Engineer: The target is a MarR family transcriptional regulator from Arthrobacter.

Target: MFPPERTTVSVPAPTSGEFEDTTFESAVGEVEHQFSVMLAAARRSVKTAAVAVHPALQPLGFTVLMTLHRGGECQQGSVAEALQVDKALLSRTVSQLEALGLVVRRTDPSDGRVQLLDLTAEGRARFEGAHTAKRTRLRERLGNWTPAELRNLSDLLHKLNERG

Starting minibinder: SPLKELIEAVLLFIPFLEYDQEENERRVRESRDGGDRIASRELARLFKALVALAKAKLAALEAEDRAQ

Modelled complex:
């Protein structure tokens, strides 16, 4: 247990609303800043994982592999919609994945305009290898965290997500 | 635009969080190591909260983008 901060001197309580709102807004701003930092780190992590699958693979390509690994065979249009990416960009990405032997594309027999995507055995193996490496790095970052710290963070995030 | 780039980053990140949530849920069910099950339960709970937060942030960013 650490001693209280010695710089805390008795200060008149702020008037309700005004100081609470300003202090609250500053704290919210810091939380949003840290979320942005996490997103930037996550973007770098996905890029690293994509390169681990293949040096020419971009983050979108890795995310397509993840989507198929998680959900199995699905329509190409559904992937584009879920990821809110341009259909032409997704089509080029899928063509690259096909050329690398990581996915297969087949026409839906019930509708010739519908393309179905699935992982190949190689695509699954490479995704799993890259994801395992990413997971190992995450666990190393959390290695100094206690179960109580993890529970506290989770509790605060669940509180943030509750309906008002 | 910077706003649209952020929206794209969050969109690509959400499936990543969902995958990790589901993987830890699987380990809770399947691991024979009690310590691994406890850690995986806490991680699954954490990733579930992060999914909800990322989805809420996405909705806010999309509303901001539409207002511009």
């Amino acid at each position: 247990m650490f001693p209280p901060e010695r710089t805390t001197v008795s200060v008149p309580a702020p008037t309700s609303g005004e100081f609470e709102d300003t202090t609250f807004e500053s704290a919210v701003g810091e939380v949003e800043h840290q979320f942005s930092v996490m997103l930037a780190a996550a973007r770098r992590s996905v890029k690293t994982a994509a390169v681990a699958v293949h040096p020419a693979l971009q983050p979108l390509g890795f995310t397509v592999l993840m989507t198929l690994h998680r959900g199995g065979e699905c329509q190409q249009g559904s992937v584009a919609e879920a990821l809110q990416v341009d259909k032409a960009l997704l089509s080029r990405t899928v063509s690259q994945l096909e050329a690398l032997g990581l996915v297969v594309r087949r026409t839906d027999p019930s509708d010739g305009r519908v393309q179905l995507l699935d992982l190949t055995a190689e695509g699954r193996a490479r995704f799993e290898g890259a994801h395992t490496a990413k997971r190992t790095r995450l666990r190393e970052r959390l290695g100094n965290w206690t179960p109580a710290e993890l529970r506290n963070l989770s509790d605060l995030l669940h509180k943030l997500n509750e309906r008002g | 635009s910077p706003l649209k780039e952020l929206i794209e980053a969050v969109l690509l990140f959400i499936p990543f969080l969902e995958y990790d949530q589901e993987e830890n849920e699987r380990r809770v069910r399947e691991s024979r190591d009690g310590g691994d099950r406890i850690a995986s339960r806490e991680l699954a709970r954490l990733f579930k909260a992060l999914v909800a937060l990322a989805k809420a942030k996405l909705a806010a960013l999309e509303a901001e983008d539409r207002a511009q």

Analyst: Every structure and every gain, loss or neutral effect here is computed, not measured.

Engineer: The first mutant combines L43S and A49V. Binder L43 grazes target R139 and L142, while A49 contacts target L157, H158 and N161. What happens?

Analyst: Predicted affinity is lower, so the start remains the running best. No reliable pose emerges, and neither change can be blamed alone.

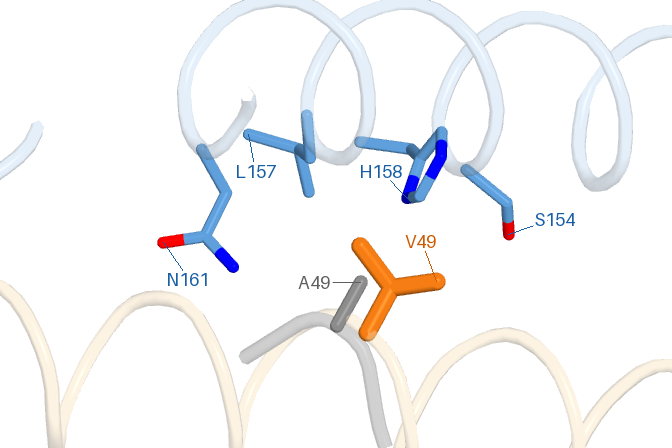
A49V, with the old side chain gray, the new one orange, and target S154, L157, H158 and N161 blue. Dashes in these pictures mark polar contacts in a single prediction; the text follows the consensus of the predictions, so the two can differ.

Engineer: And L53Y? The leucine rests against target F35 and L160.

Analyst: Computed binding goes up, making this the running best. Tyrosine keeps those contacts and a backbone hydrogen bond to target N161; its ring may suit the aromatic F35.

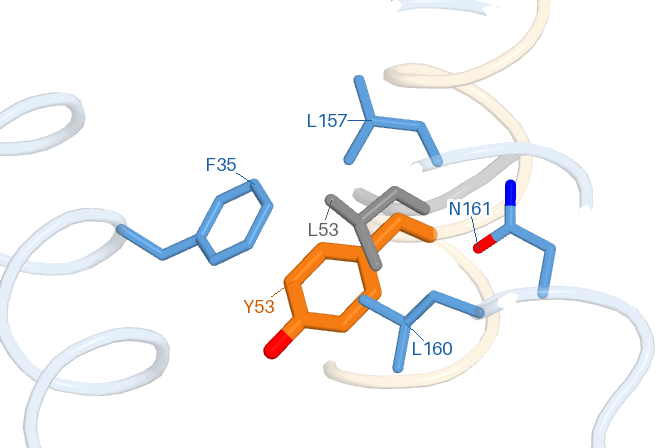
L53Y beside target F35, L157, L160 and N161.

Engineer: What about L11Y with E42D? Binder L11 touches target Q84; E42 meets target P147 and L150 and salt-bridges R151.

Analyst: The pair is predicted to be tolerated, but is not kept. Tyrosine still touches Q84 and aspartate preserves the bridge, so the chemistry changes little.

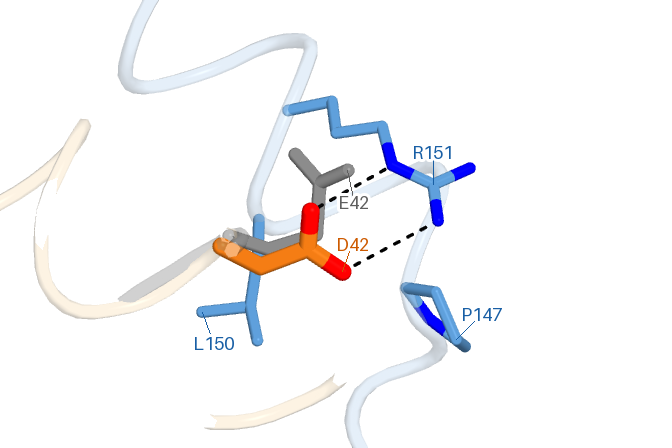
E42D near target P147, L150 and R151.

Engineer: L46K replaces a leucine lying against target L153. How does it fare?

Analyst: It is predicted to be severely damaging and is dropped. The pose is unresolved, but burying a charge against a hydrophobic surface is probably costly.

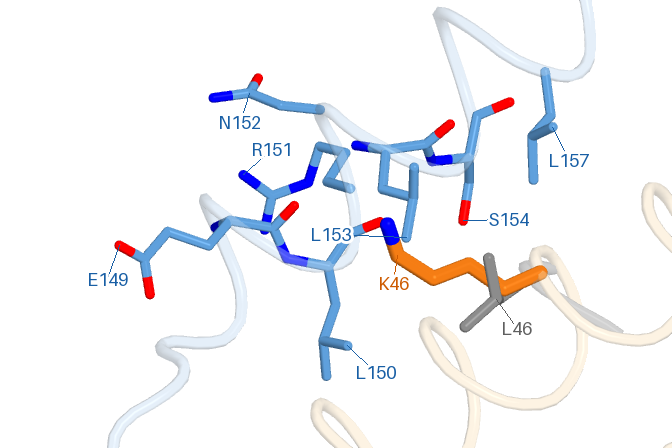
L46K laid onto the earlier pose, near target L150, L153, S154 and L157.

Engineer: And E23Q with A49I? The glutamate hydrogen-bonds to target H131; the alanine contacts target L157 and N161.

Analyst: This mutant comes out far behind in the prediction. Without a dependable pose, the cause stays unclear.

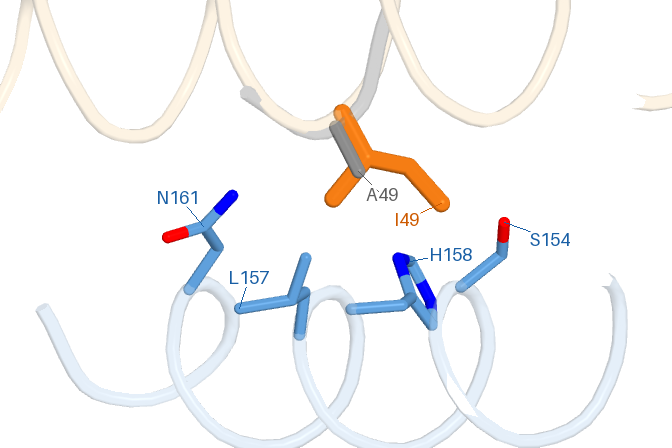
A49I beside target S154, L157, H158 and N161.

Engineer: F13T exchanges a ring that contacts target M38, L39 and A42. What follows?

Analyst: Predicted affinity is higher, and the change is kept. Threonine touches target A42 and R43, and the pose shifts, bringing binder L12 onto target L60. The smaller residue may let the first helix settle better.

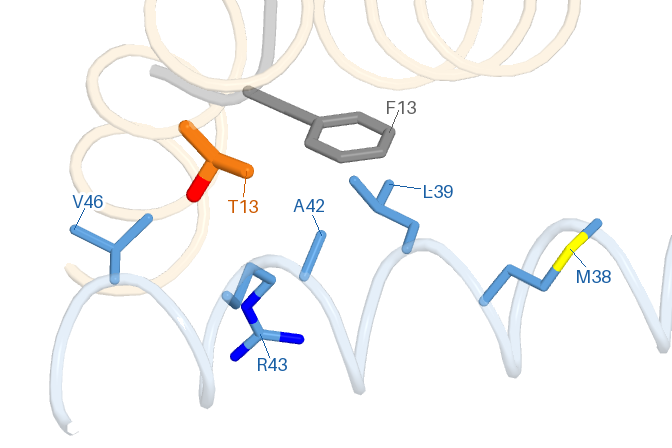
F13T among target M38, L39, A42, R43 and V46.

Engineer: What about D20H, where the aspartate salt-bridges target K134?

Analyst: Computed binding goes down sharply, so aspartate stays. Histidine leans on target H131 but loses the bridge, suggesting that negative charge matters here.

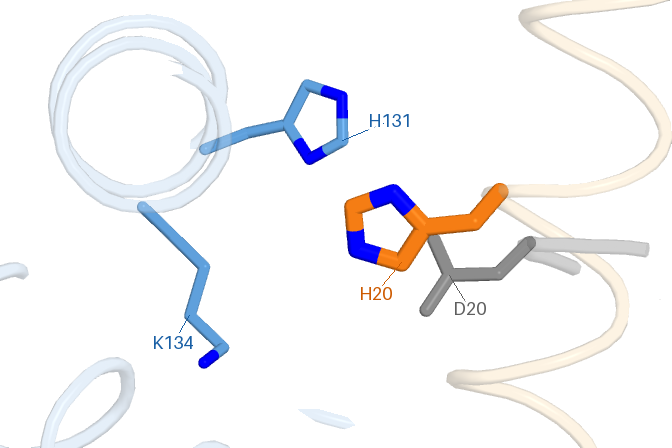
D20H with target H131 and K134.

Engineer: And A49N with K57I? The alanine now touches target F35, and the lysine target L39.

Analyst: The predicted effect is strongly negative. Asparagine hydrogen-bonds to target S154 in a shifted pose, while isoleucine finds no stable partner. The new bonds apparently cannot offset the disruption, though either change could cause it.

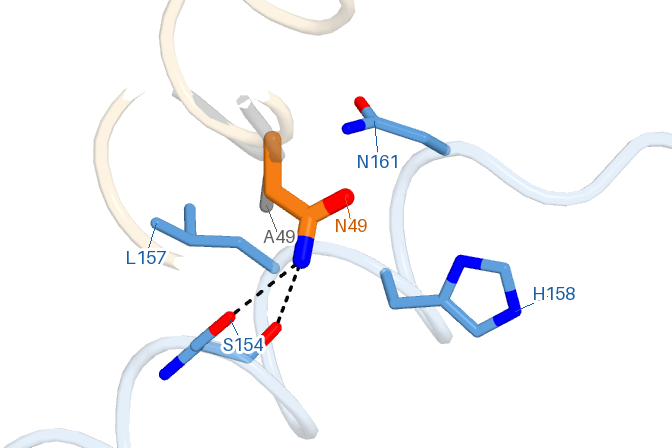
A49N, with the old binder laid onto the new pose, near target S154, L157, H158 and N161.

Engineer: How do P15Y and E22D fare together? The proline brushes target M66, and the glutamate pairs with target R70.

Analyst: Predicted affinity is about level, and neither is kept. Aspartate retains the salt bridge, while tyrosine reaches target T63, M66, A82 and L83. The added contacts bring no evident benefit.

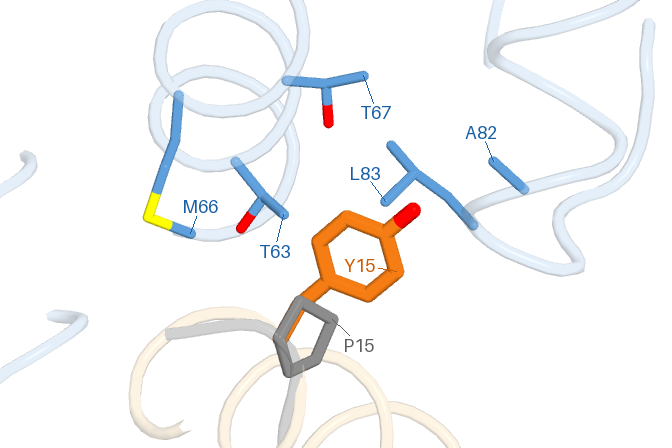
P15Y among target T63, M66, A82 and L83.

Engineer: What does A54I do, where alanine sits against target L39?

Analyst: It falls far behind the running best in the prediction. Isoleucine holds no steady contact, and binder T13 loses target A42 and R43. Its bulk may disturb how the helices sit.

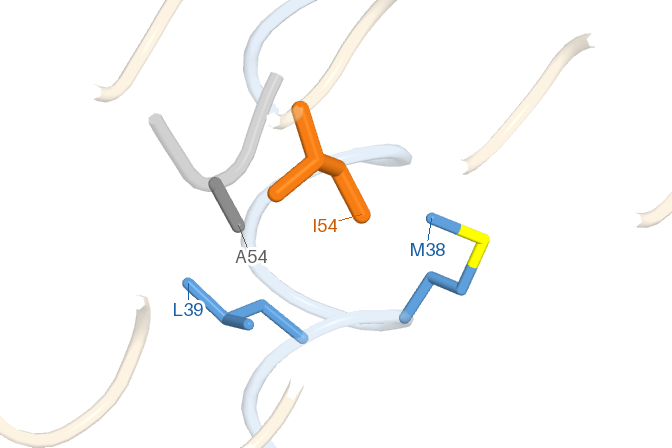
A54I beside target M38 and L39.

Engineer: And E42A? That glutamate now lies against target L150 and S154.

Analyst: Predicted affinity is much higher, giving a new running best. Alanine keeps S154, binder I38 reaches target R151, and binder E23 salt-bridges target R135. The glutamate, no longer bridging R151, may have obstructed a closer fit.

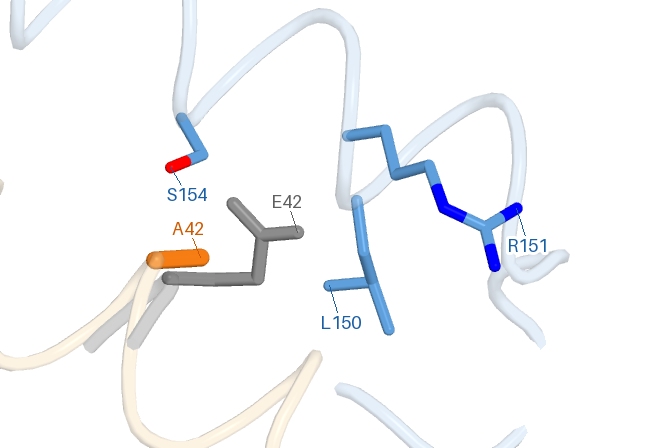
E42A near target L150, R151 and S154.

Engineer: What about A9S with F16V? The alanine skims target R43; the phenylalanine contacts target V46, F62 and K134.

Analyst: The predicted effect is positive, and both carry forward. Serine hydrogen-bonds to R43, while valine fits against target V46, F62 and M66. Either the new bond or the compact hydrophobic fit could be responsible.

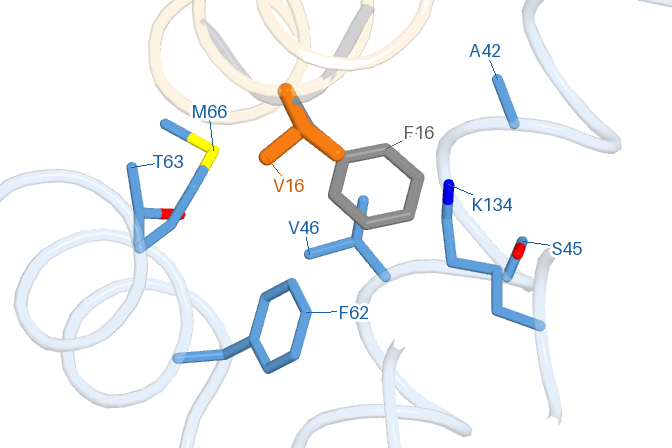
F16V among target V46, F62, M66 and K134.

Engineer: L17F alters a leucine in faint contact with target L39 and A42. What is the result?

Analyst: Computed binding hardly moves, so leucine stays. The ring engages both residues, but binder T13 loses target A42 and binder V16 loses target F62, perhaps cancelling the gain.

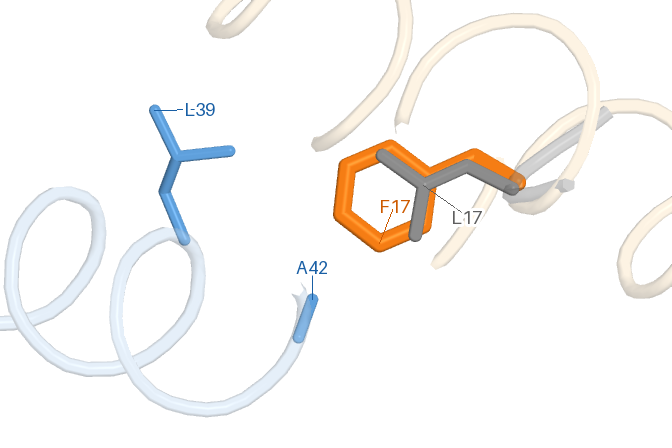
L17F beside target L39 and A42.

Engineer: And L11I, at the contact with target Q84?

Analyst: The predicted effect is neutral, and the running best stands. Isoleucine touches Q84 as leucine and tyrosine do, suggesting little preference for shape.

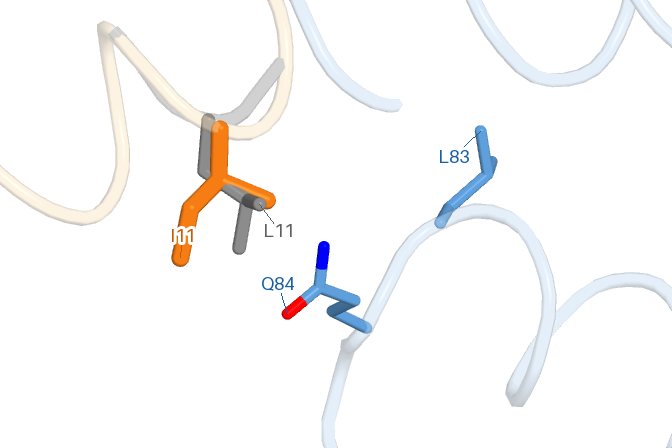
L11I near target L83 and Q84.

Engineer: How about F47V, where the ring rests on target L138?

Analyst: It is predicted to be tolerated, though not adopted. Valine loses that contact, which therefore seems dispensable.

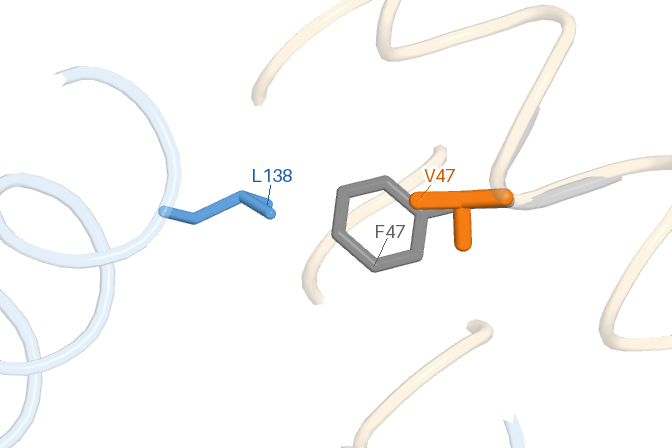
F47V with target L138.

Engineer: And E22G with A49L? The glutamate bridges to target R70; the alanine meets target F35 and N161.

Analyst: They come out level in the prediction and are not kept. Glycine gives up the bridge, while leucine touches target F35, L157, L160 and N161. The effects may offset, but this pose evidently has room for more than alanine.

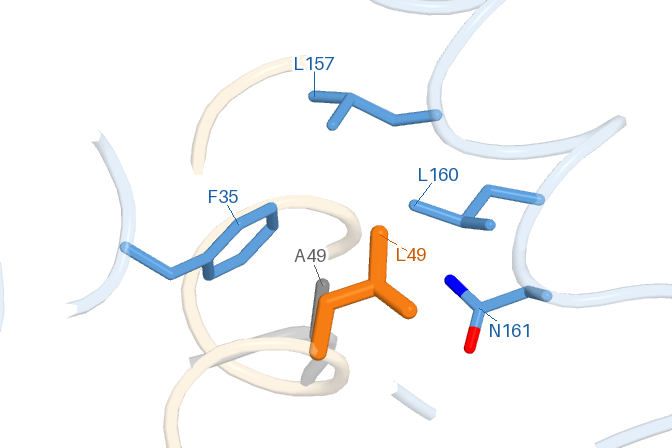
A49L among target F35, L157, L160 and N161.

Engineer: What about E22R with Y53H? The glutamate has that same bridge, and the tyrosine now covers target F35, S36 and L39.

Analyst: Predicted affinity is essentially unchanged, as is the running best. Arginine lies against R70 despite their like charges, while histidine keeps tyrosine's contacts and hydrogen-bonds to S36. The bridge may matter little, or histidine may compensate.

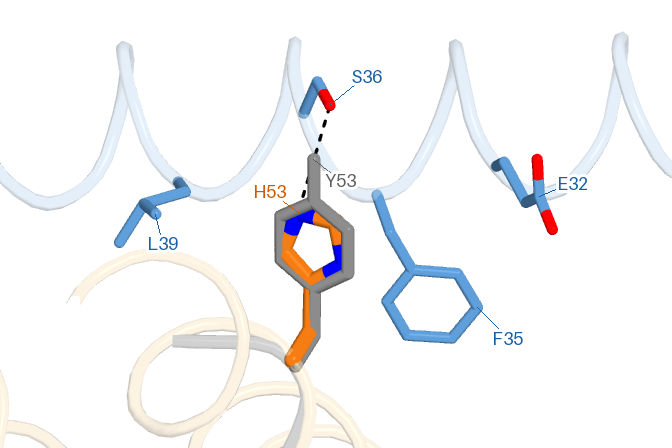
Y53H beside target E32, F35, S36 and L39.

Engineer: And binder A42S, where alanine touches target S154?

Analyst: Computed binding holds steady, and alanine stays. Serine hydrogen-bonds to the backbone of target L150; small size seems to matter more here than polarity.

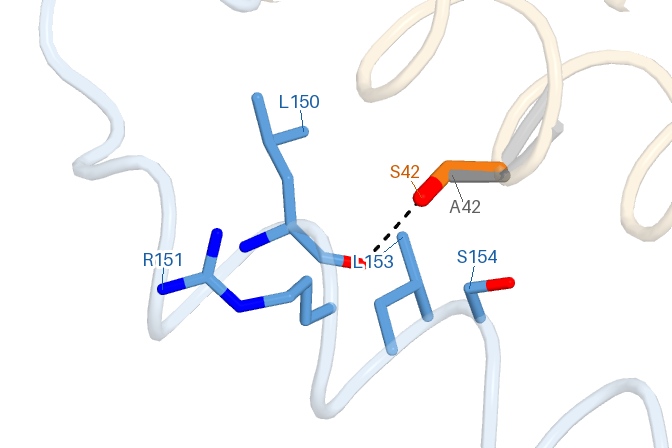
A42S near target L150, R151, L153 and S154.

Engineer: Which design is best overall?

Analyst: The one carrying A9S, F13T, F16V, E42A and L53Y, with predicted affinity far above the start: SPLKELIESVLLTIPVLEYDQEENERRVRESRDGGDRIASRALARLFKALVAYAKAKLAALEAEDRAQ

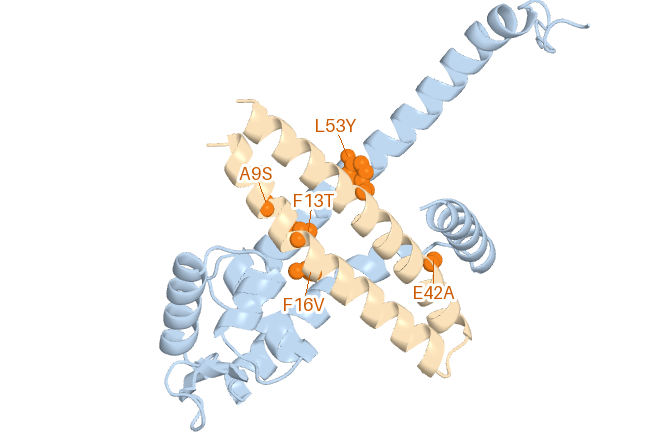
The final complex, with the target pale blue, the binder pale orange, and side chains differing from the start as orange spheres.

Engineer: What does this target want from a binder?

Analyst: On the binder's first helix, the predictions favor threonine over phenylalanine at 13 and an acid at 20 facing target K134. Serine at 9, bonding to target R43, and valine at 16, against target V46, F62 and M66, are favored as a pair. Binder Y19 also spans target M66, H69, F127 and H131, though no mutant tests it.

On the second helix, they favor hydrophobic leucine at 46, now against target M38 and L157, small residues at 42 and 54, and an aromatic ring at 53 by target F35. At 49, alanine is the safest choice and leucine appears acceptable; valine, isoleucine and asparagine occur only in losing double mutants. Binder positions 11, 15, 17, 22 and 47 look permissive.

The predictions argue against lysine at 46, extra bulk at 54, an acid at 42, and giving up the salt bridge at 20.